# Mutating a nanobody against defensin-like protein 187

The target, putative defensin-like protein 187 from Brassicaceae: MKNSSIMFVLIVVFLISSSENQKMVGEAKQCKTGWACFGEDACKEKCMAKYKGVGTVTYFPFPPETIIIYCECLYDC

The starting nanobody, numbered sequentially rather than by an antibody scheme: QVQLVESGGALVQPGGSLRLSCAASGFTDPIYYPRWYRQAPGKEREWVAGMNSVDGSTSYEDSVKGRFTISRDDARNTVYLQMNSLKPEDTAVYYCNVFADREYWGQGTQVTVSS

The predicted pose of the binder on its target:
Amino acid sequence: MKNSSIMFVLIVVFLISSSENQKMVGEAKQCKTGWACFGEDACKEKCMAKYKGVGTVTYFPFPPETIIIYCECLYDC
Amino acid sequence: QVQLVESGGALVQPGGSLRLSCAASGFTDPIYYPRWYRQAPGKEREWVAGMNSVDGSTSYEDSVKGRFTISRDDARNTVYLQMNSLKPEDTAVYYCNVFADREYWGQGTQVTVSS
């Protein structure tokens, strides 16, 4: 039955293509960078413009008297 | 590459004045939190002065208040420490420190206050 062999080949080719797509997704890396900034809007804007990433503001002590406004930028690399 | 270079350290008599400079190069972002530290022989490094360029405030260690002034020149990308009414206790290596994408340190400049 030659029609069964053709169906099997098409299914295998489809499965191979799906596997390669999943493999490509599985190799993506998440990178982090950052900089001091004025606030959340500046952080998100620069992170998107420069890295196509997601920017989040954090605040941390910089002793003795300073609190740093810091942009953490997460992006695919 | 990022570099901080201090200059202006010298031998000076008590009561004298000096201006230290910290030239910053290789920075792609503004410097928001410039600082000065000092270290006397056999002592731990201590904070001297800081600037918060986001809100324009300055701060000083108690023993230098009224004598030392931190400032910056954005056009030259340089941080200054004006030191007036110098005392022998001010003798130290002075270090520039900045926070931009991370913390950076200069190599230091020697200030000696002695008769």

The site centered on two target segments, Gly34–Phe38 and Phe62–Tyr70, both mostly strand and rich in hydrophobic side chains, with a helix bearing Lys46 and Lys50 alongside. Nothing was measured: every structure and outcome here was computed.

## 1. R35V/E103V

Binder Arg35, in CDR1, hydrogen-bonded to the target backbone at Phe62 and Pro63; both it and CDR3's Glu103 lay against Phe62. With these mutations, the predicted hold on the target loosened greatly. No reliable pose emerged. Valine cannot replace arginine's hydrogen bonds, though either mutation could have been responsible.

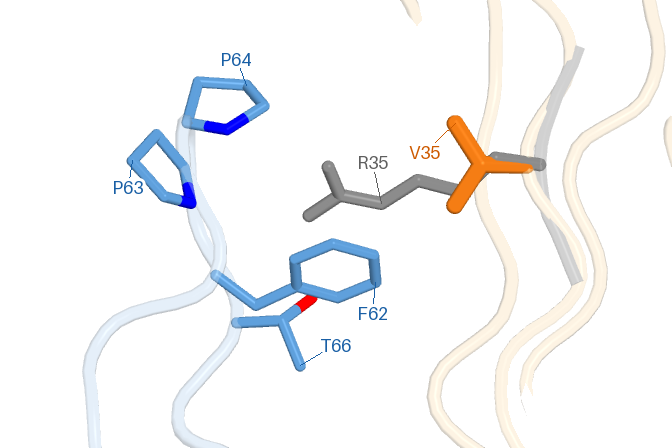
R35V on the earlier pose near target Phe62, Pro63 and Pro64, with the old side chain gray, the new orange and the target blue. Each close-up shows one of several predicted models, with close polar atoms joined by dashes; the text follows the consensus of the predictions, so the two can differ.

## 2. D29S/R35F

Binder Asp29, in CDR1, formed a salt bridge with target Lys46, and Arg35 was mutated again. The prediction was strongly unfavorable. The model found no convincing placement, perhaps because two charged anchors went at once.

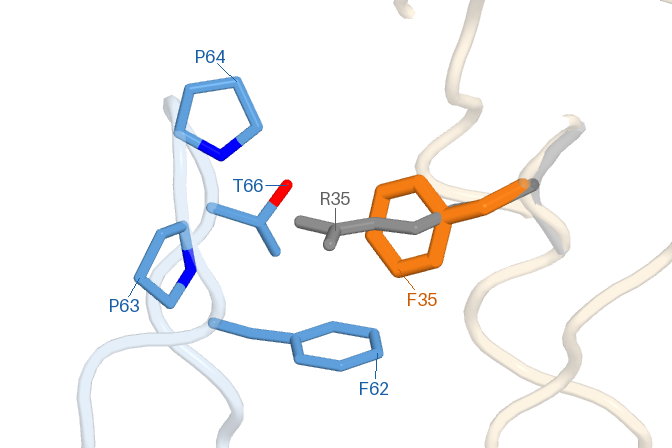
R35F on the earlier pose near target Phe62, Pro63 and Pro64.

## 3. Y32L/S57K

Binder Tyr32, in CDR1, rested on target Ala36, Cys37 and Phe38; CDR2's Ser57 had no lasting contact. The modelled interface became much more stable, making this the working design. Leu32 kept all three partners, Lys57 found none, and Arg35 gained a hydrogen bond to the target's Pro64 backbone. Leucine may fit this nonpolar patch better, though it was not tested alone.

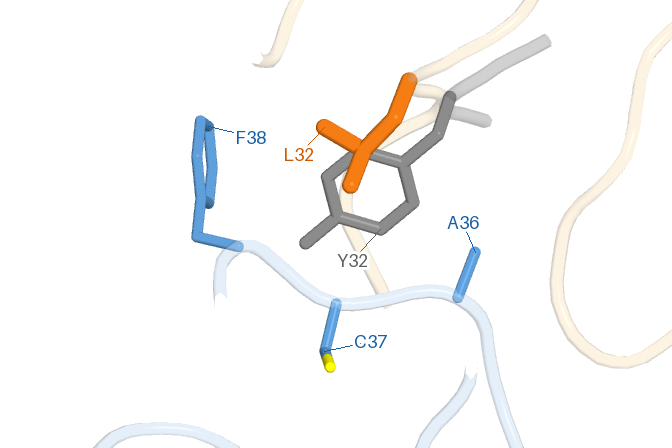
Y32L beside target Ala36, Cys37 and Phe38.

## 4. L32A/V54D

Binder Leu32 and CDR2's Val54 both packed against target Phe38. The mutant was expected to bind far more weakly than the working design. Its pose was uncertain. Shrinking one hydrophobic side chain and charging the other probably left the aromatic ring poorly covered.

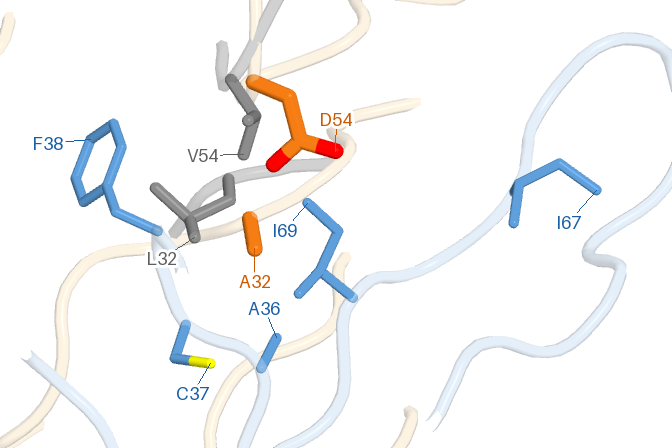
L32A/V54D on the earlier pose near target Ala36, Cys37 and Phe38.

## 5. P30E/R102K

Neither binder Pro30, in CDR1, nor Arg102, in CDR3, touched the target consistently. The result was a predicted gain in binding, and this became the working design. Glu30 grazed target Phe38, while Lys102 stayed free. Elsewhere, Arg35 traded its Pro64 bond for a salt bridge with target Glu65, framework Trp47 reached that glutamate, and binder Asn52 hydrogen-bonded to target Thr66. The benefit therefore looked indirect.

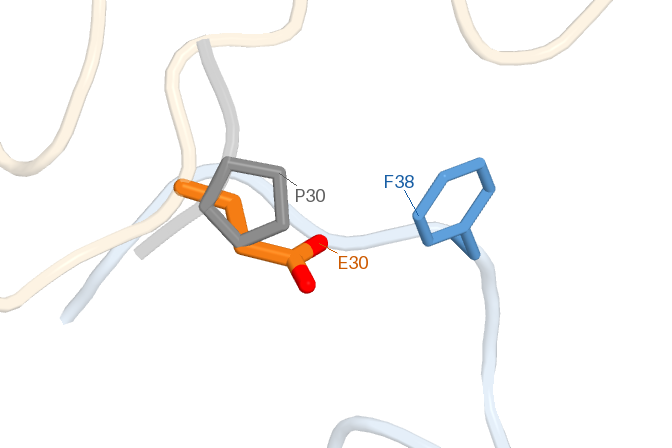
P30E beside target Phe38.

## 6. V54I/A100G

Binder Val54 touched target Phe38, and CDR3's Ala100 shared a backbone hydrogen bond with target Ala36. With both replaced, the computed grip loosened. Ile54 also reached target Ile69 and Gly100 kept the bond, but Arg35 exchanged its salt bridge for a hydrogen bond to target Thr66. Trp47 left target Glu65 and Asp29 left target Trp35. These losses may have outweighed the added packing.

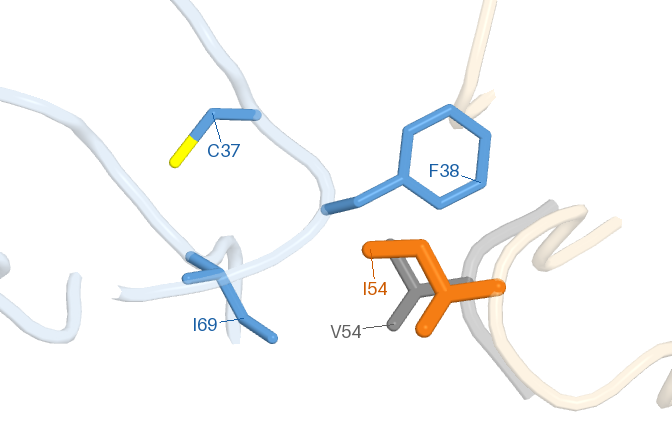
V54I beside target Cys37, Phe38 and Ile69.

## 7. E30L/E103Q

Binder Glu30 brushed target Phe38, and Glu103 leaned on target Phe62. The prediction was essentially neutral, and the working design stood. Leu30 made no regular contact and Asp29 left target Trp35, but Gln103 retained Phe62. Neither negative charge seemed essential.

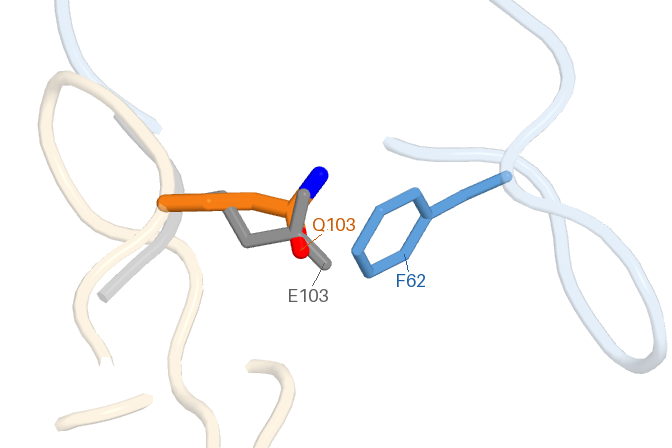
E103Q beside target Phe62.

## 8. A100L/D101I

In CDR3, Ala100 and Asp101 used their backbones to hydrogen-bond with target Ala36 and Tyr70, respectively. The interface was predicted to be much less stable. No dependable pose remained. Two bulky hydrophobic side chains may have disturbed the loop shape those bonds required.

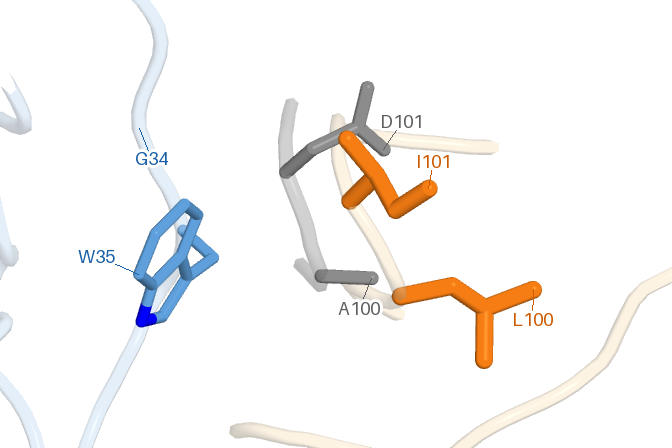
A100L/D101I on the earlier pose near target Gly34 and Trp35.

## 9. G50P/V54Y

In CDR2, Gly50 skimmed target Glu65 and Val54 met target Phe38. This mutant was expected to bind far more weakly. Pro50 brushed target Pro64, and Tyr54 added target Ile69. New hydrogen bonds joined binder Arg35 to Thr66 and binder Ser59 to Glu65, but the Arg35 salt bridge, the Trp47–Glu65 contact and the Asn52–Thr66 bond disappeared. A rigid proline or a large ring could have shifted the binder.

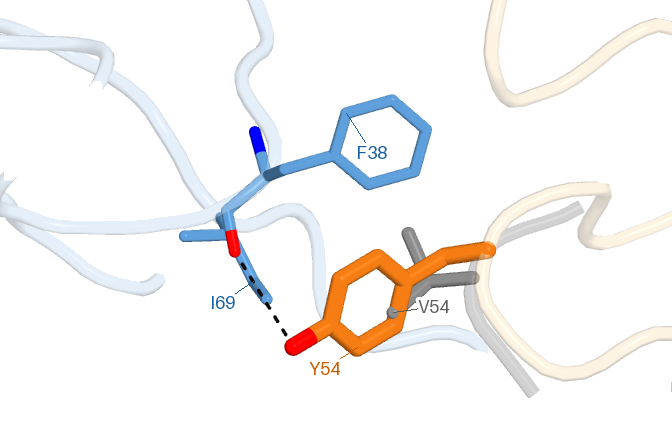
V54Y beside target Phe38 and Ile69, with the old binder laid onto the new pose.

## 10. R35N/S53P

Binder Arg35 engaged target Phe62, Pro63 and Glu65, while CDR2's Ser53 just reached target Phe38. The outcome was a predicted loss of binding. Asn35 only packed against Pro63, presumably too short for arginine's bonds, and Pro53 still grazed Phe38. CDR1 also shifted: its Ile31 settled on target Ala36–Phe38, Leu32 lost Ala36 and Cys37, and Asp29 lost Trp35.

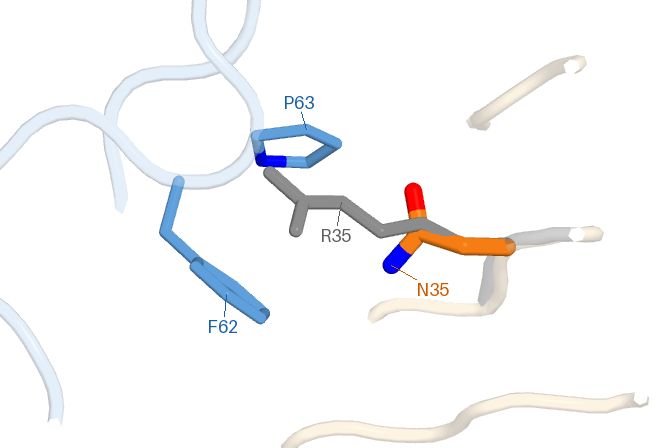
R35N beside target Phe62 and Pro63, with the old binder laid onto the new pose.

## 11. T28W/Y33V

In CDR1, Thr28 lightly touched target Lys46 and Lys50. Tyr33 packed against target Ala36, Thr66 and Ile68 and hydrogen-bonded to the Ile69 backbone. With these mutations, the modelled hold weakened sharply. Trp28 found no stable partner, and Val33 kept only Ile68. Binder Ser53 gained hydrogen bonds to the Ile67 and Ile69 backbone, but the Arg35 salt bridge and Asn52 bond were lost. Valine probably could not span tyrosine's site.

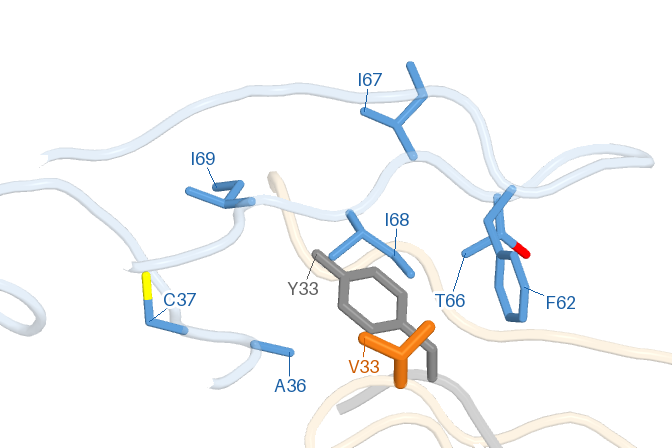
Y33V beside target Ala36, Thr66, Ile68 and Ile69.

## 12. Y33G/A100L

Binder Tyr33 bridged the two target segments, and Ala100 bonded to the target's Ala36 backbone. The pair was computed to be strongly unfavorable. The binder could not be placed reliably. Losing the ring likely left a cavity, although Leu100 had also appeared in mutant 8.

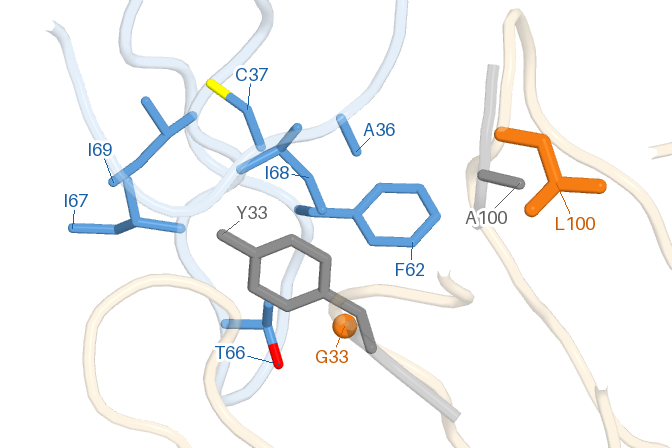
Y33G/A100L near target Ala36, Thr66, Ile68 and Ile69.

## 13. L32V/V54I

Binder Leu32 covered target Ala36, Cys37 and Phe38, sharing the last with Val54. The predicted interface was much less stable. Val32 lost Cys37, while Ile54 again added target Ile69. Valine may have been too short at 32, but such modest contact changes hardly explained so large a drop.

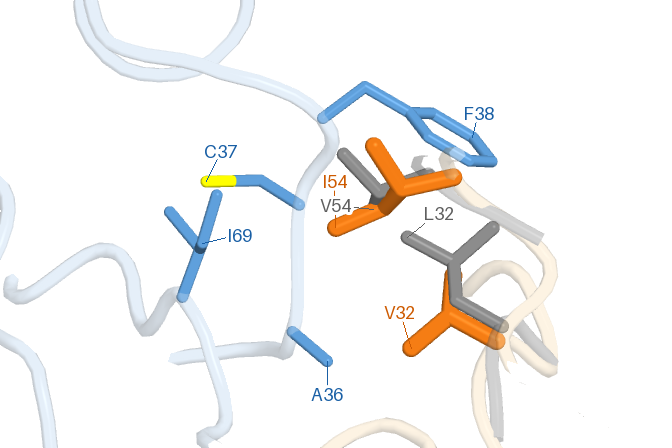
L32V/V54I beside target Ala36, Cys37, Phe38 and Ile69.

## 14. Y33W/F99A

Binder Tyr33 shared target Ala36 and Ile68 with CDR3's Phe99, which also touched target Phe60, Phe62 and Tyr70. The mutant was expected to bind far more weakly. It gave no trustworthy pose. Alanine would remove extensive hydrophobic packing, and tryptophan lacks tyrosine's hydroxyl; either could have mattered.

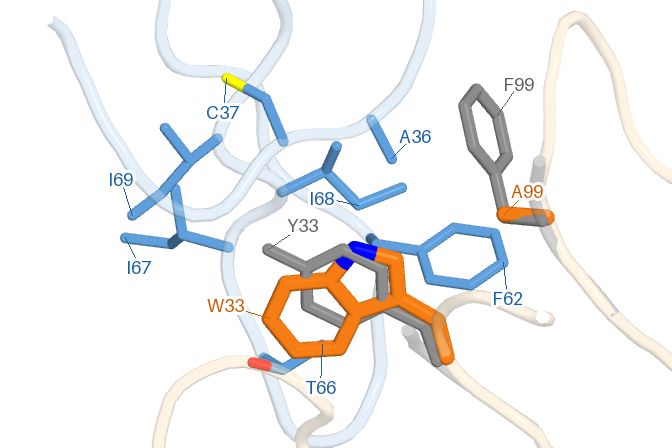
Y33W/F99A on the earlier pose near target Ala36, Phe62 and Ile68.

## 15. S53I/D101E

Binder Ser53 grazed target Phe38, and the Asp101 backbone bonded to target Tyr70. Predicted binding did not really change, so neither mutation was kept. Ile53 and Glu30 now packed against Phe38, while Asp29 left target Trp35. Glu101 preserved the bond, as might be expected of a backbone contact.

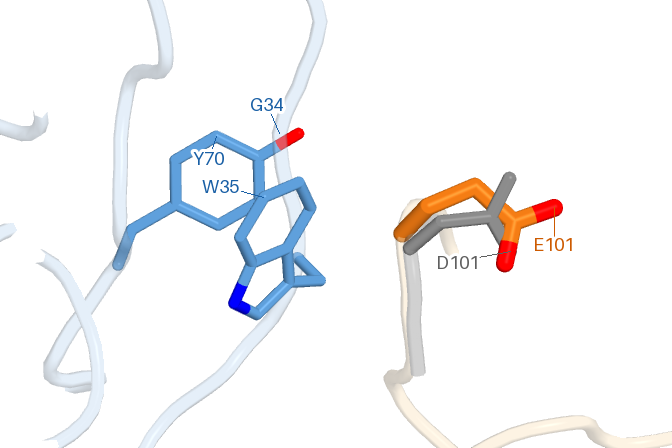
D101E near target Gly34, Trp35 and Tyr70.

## 16. Y33T/S59Q

Binder Tyr33 lay between target Ala36 and Ile68, and CDR2's Ser59 rested on target Glu65. With both mutated, the predicted hold loosened greatly. No pose was convincing. Threonine's hydroxyl probably lacked the reach of tyrosine's, though Gln59 may have contributed.

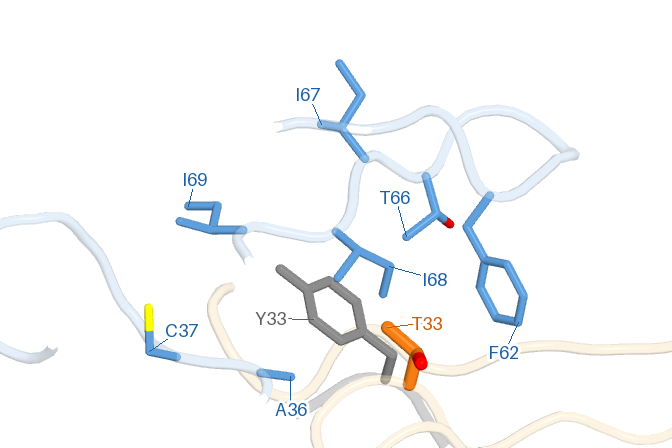
Y33T near target Ala36, Thr66, Ile68 and Ile69.

## 17. E30Y/N97Y

Binder Glu30 and CDR3's Asn97 made glancing contact with target Phe38 and Phe62, respectively. The computed effect was about neutral, leaving the working design unchanged. Each tyrosine packed against its phenylalanine, and Asp29 moved from target Trp35 toward Lys46. However, Asp101 lost its Tyr70 bond and Glu103 left Phe62, perhaps cancelling the gains.

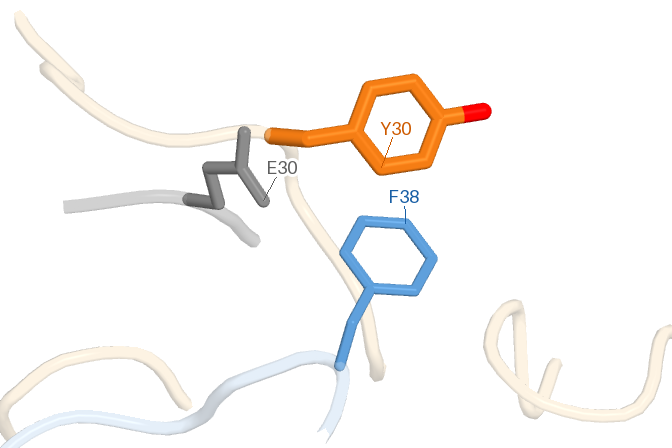
E30Y beside target Phe38.

## 18. S53L/A100T

Binder Ser53 sat at the edge of target Phe38, and Ala100 bonded to the target's Ala36 backbone. The modelled interface became more stable, and both mutations were kept. Leu53 still only brushed Phe38, and Thr100 retained the bond, so the contacts did not explain the gain.

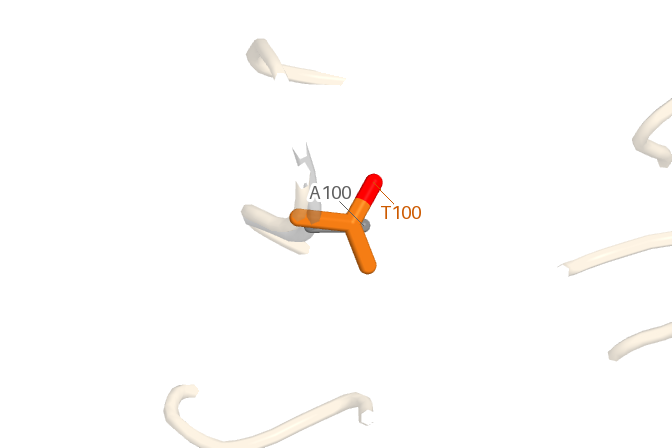
A100T, with no target residue close enough to be drawn.

## What the predictions favored

Mutant 18 was the best overall, with a confidently modelled interface and predicted binding far above the starting design's. It carried P30E/Y32L/S53L/S57K/A100T/R102K.

Its sequence: QVQLVESGGALVQPGGSLRLSCAASGFTDEILYPRWYRQAPGKEREWVAGMNLVDGKTSYEDSVKGRFTISRDDARNTVYLQMNSLKPEDTAVYYCNVFTDKEYWGQGTQVTVSS

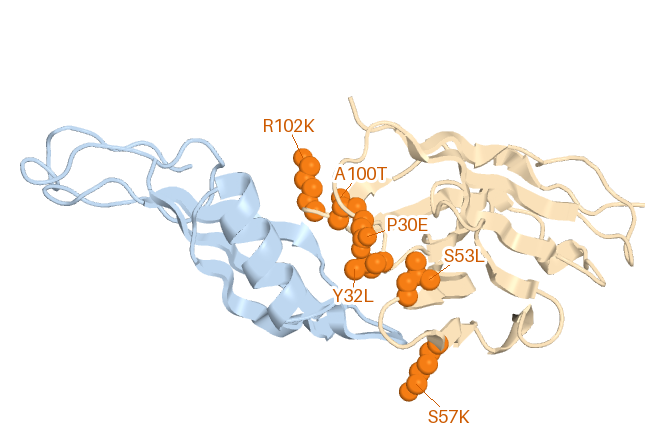
The final complex, with the target pale blue, the binder pale orange and the mutated side chains as orange spheres.

Because mutations came in pairs, preferences at single positions remain inferences. The predictions favored compact hydrophobic cover for the target's Ala36–Phe38 patch, from binder Leu32 and Val54. They favored binder Tyr33 reaching between the target segments to the Ile69 backbone, and aromatic Phe99 against target Phe62, Ile68 and Tyr70.

Around this core, the best model placed binder Arg35 against the target's Phe62–Pro63 backbone and Glu65, Asp29 against Lys46, and Asn52 against Thr66. Binder positions 100 and 101 contributed backbone hydrogen bonds, with threonine at 100 and an acidic residue at 101 both accommodated. Positions 30 and 53 tolerated varied side chains.

The predictions argued against replacing Tyr33 or Arg35, stripping Phe99, shortening Leu32, enlarging or charging Val54, and putting leucine at 100. Extra packing at the rim brought no predicted gain when established polar contacts were lost with it.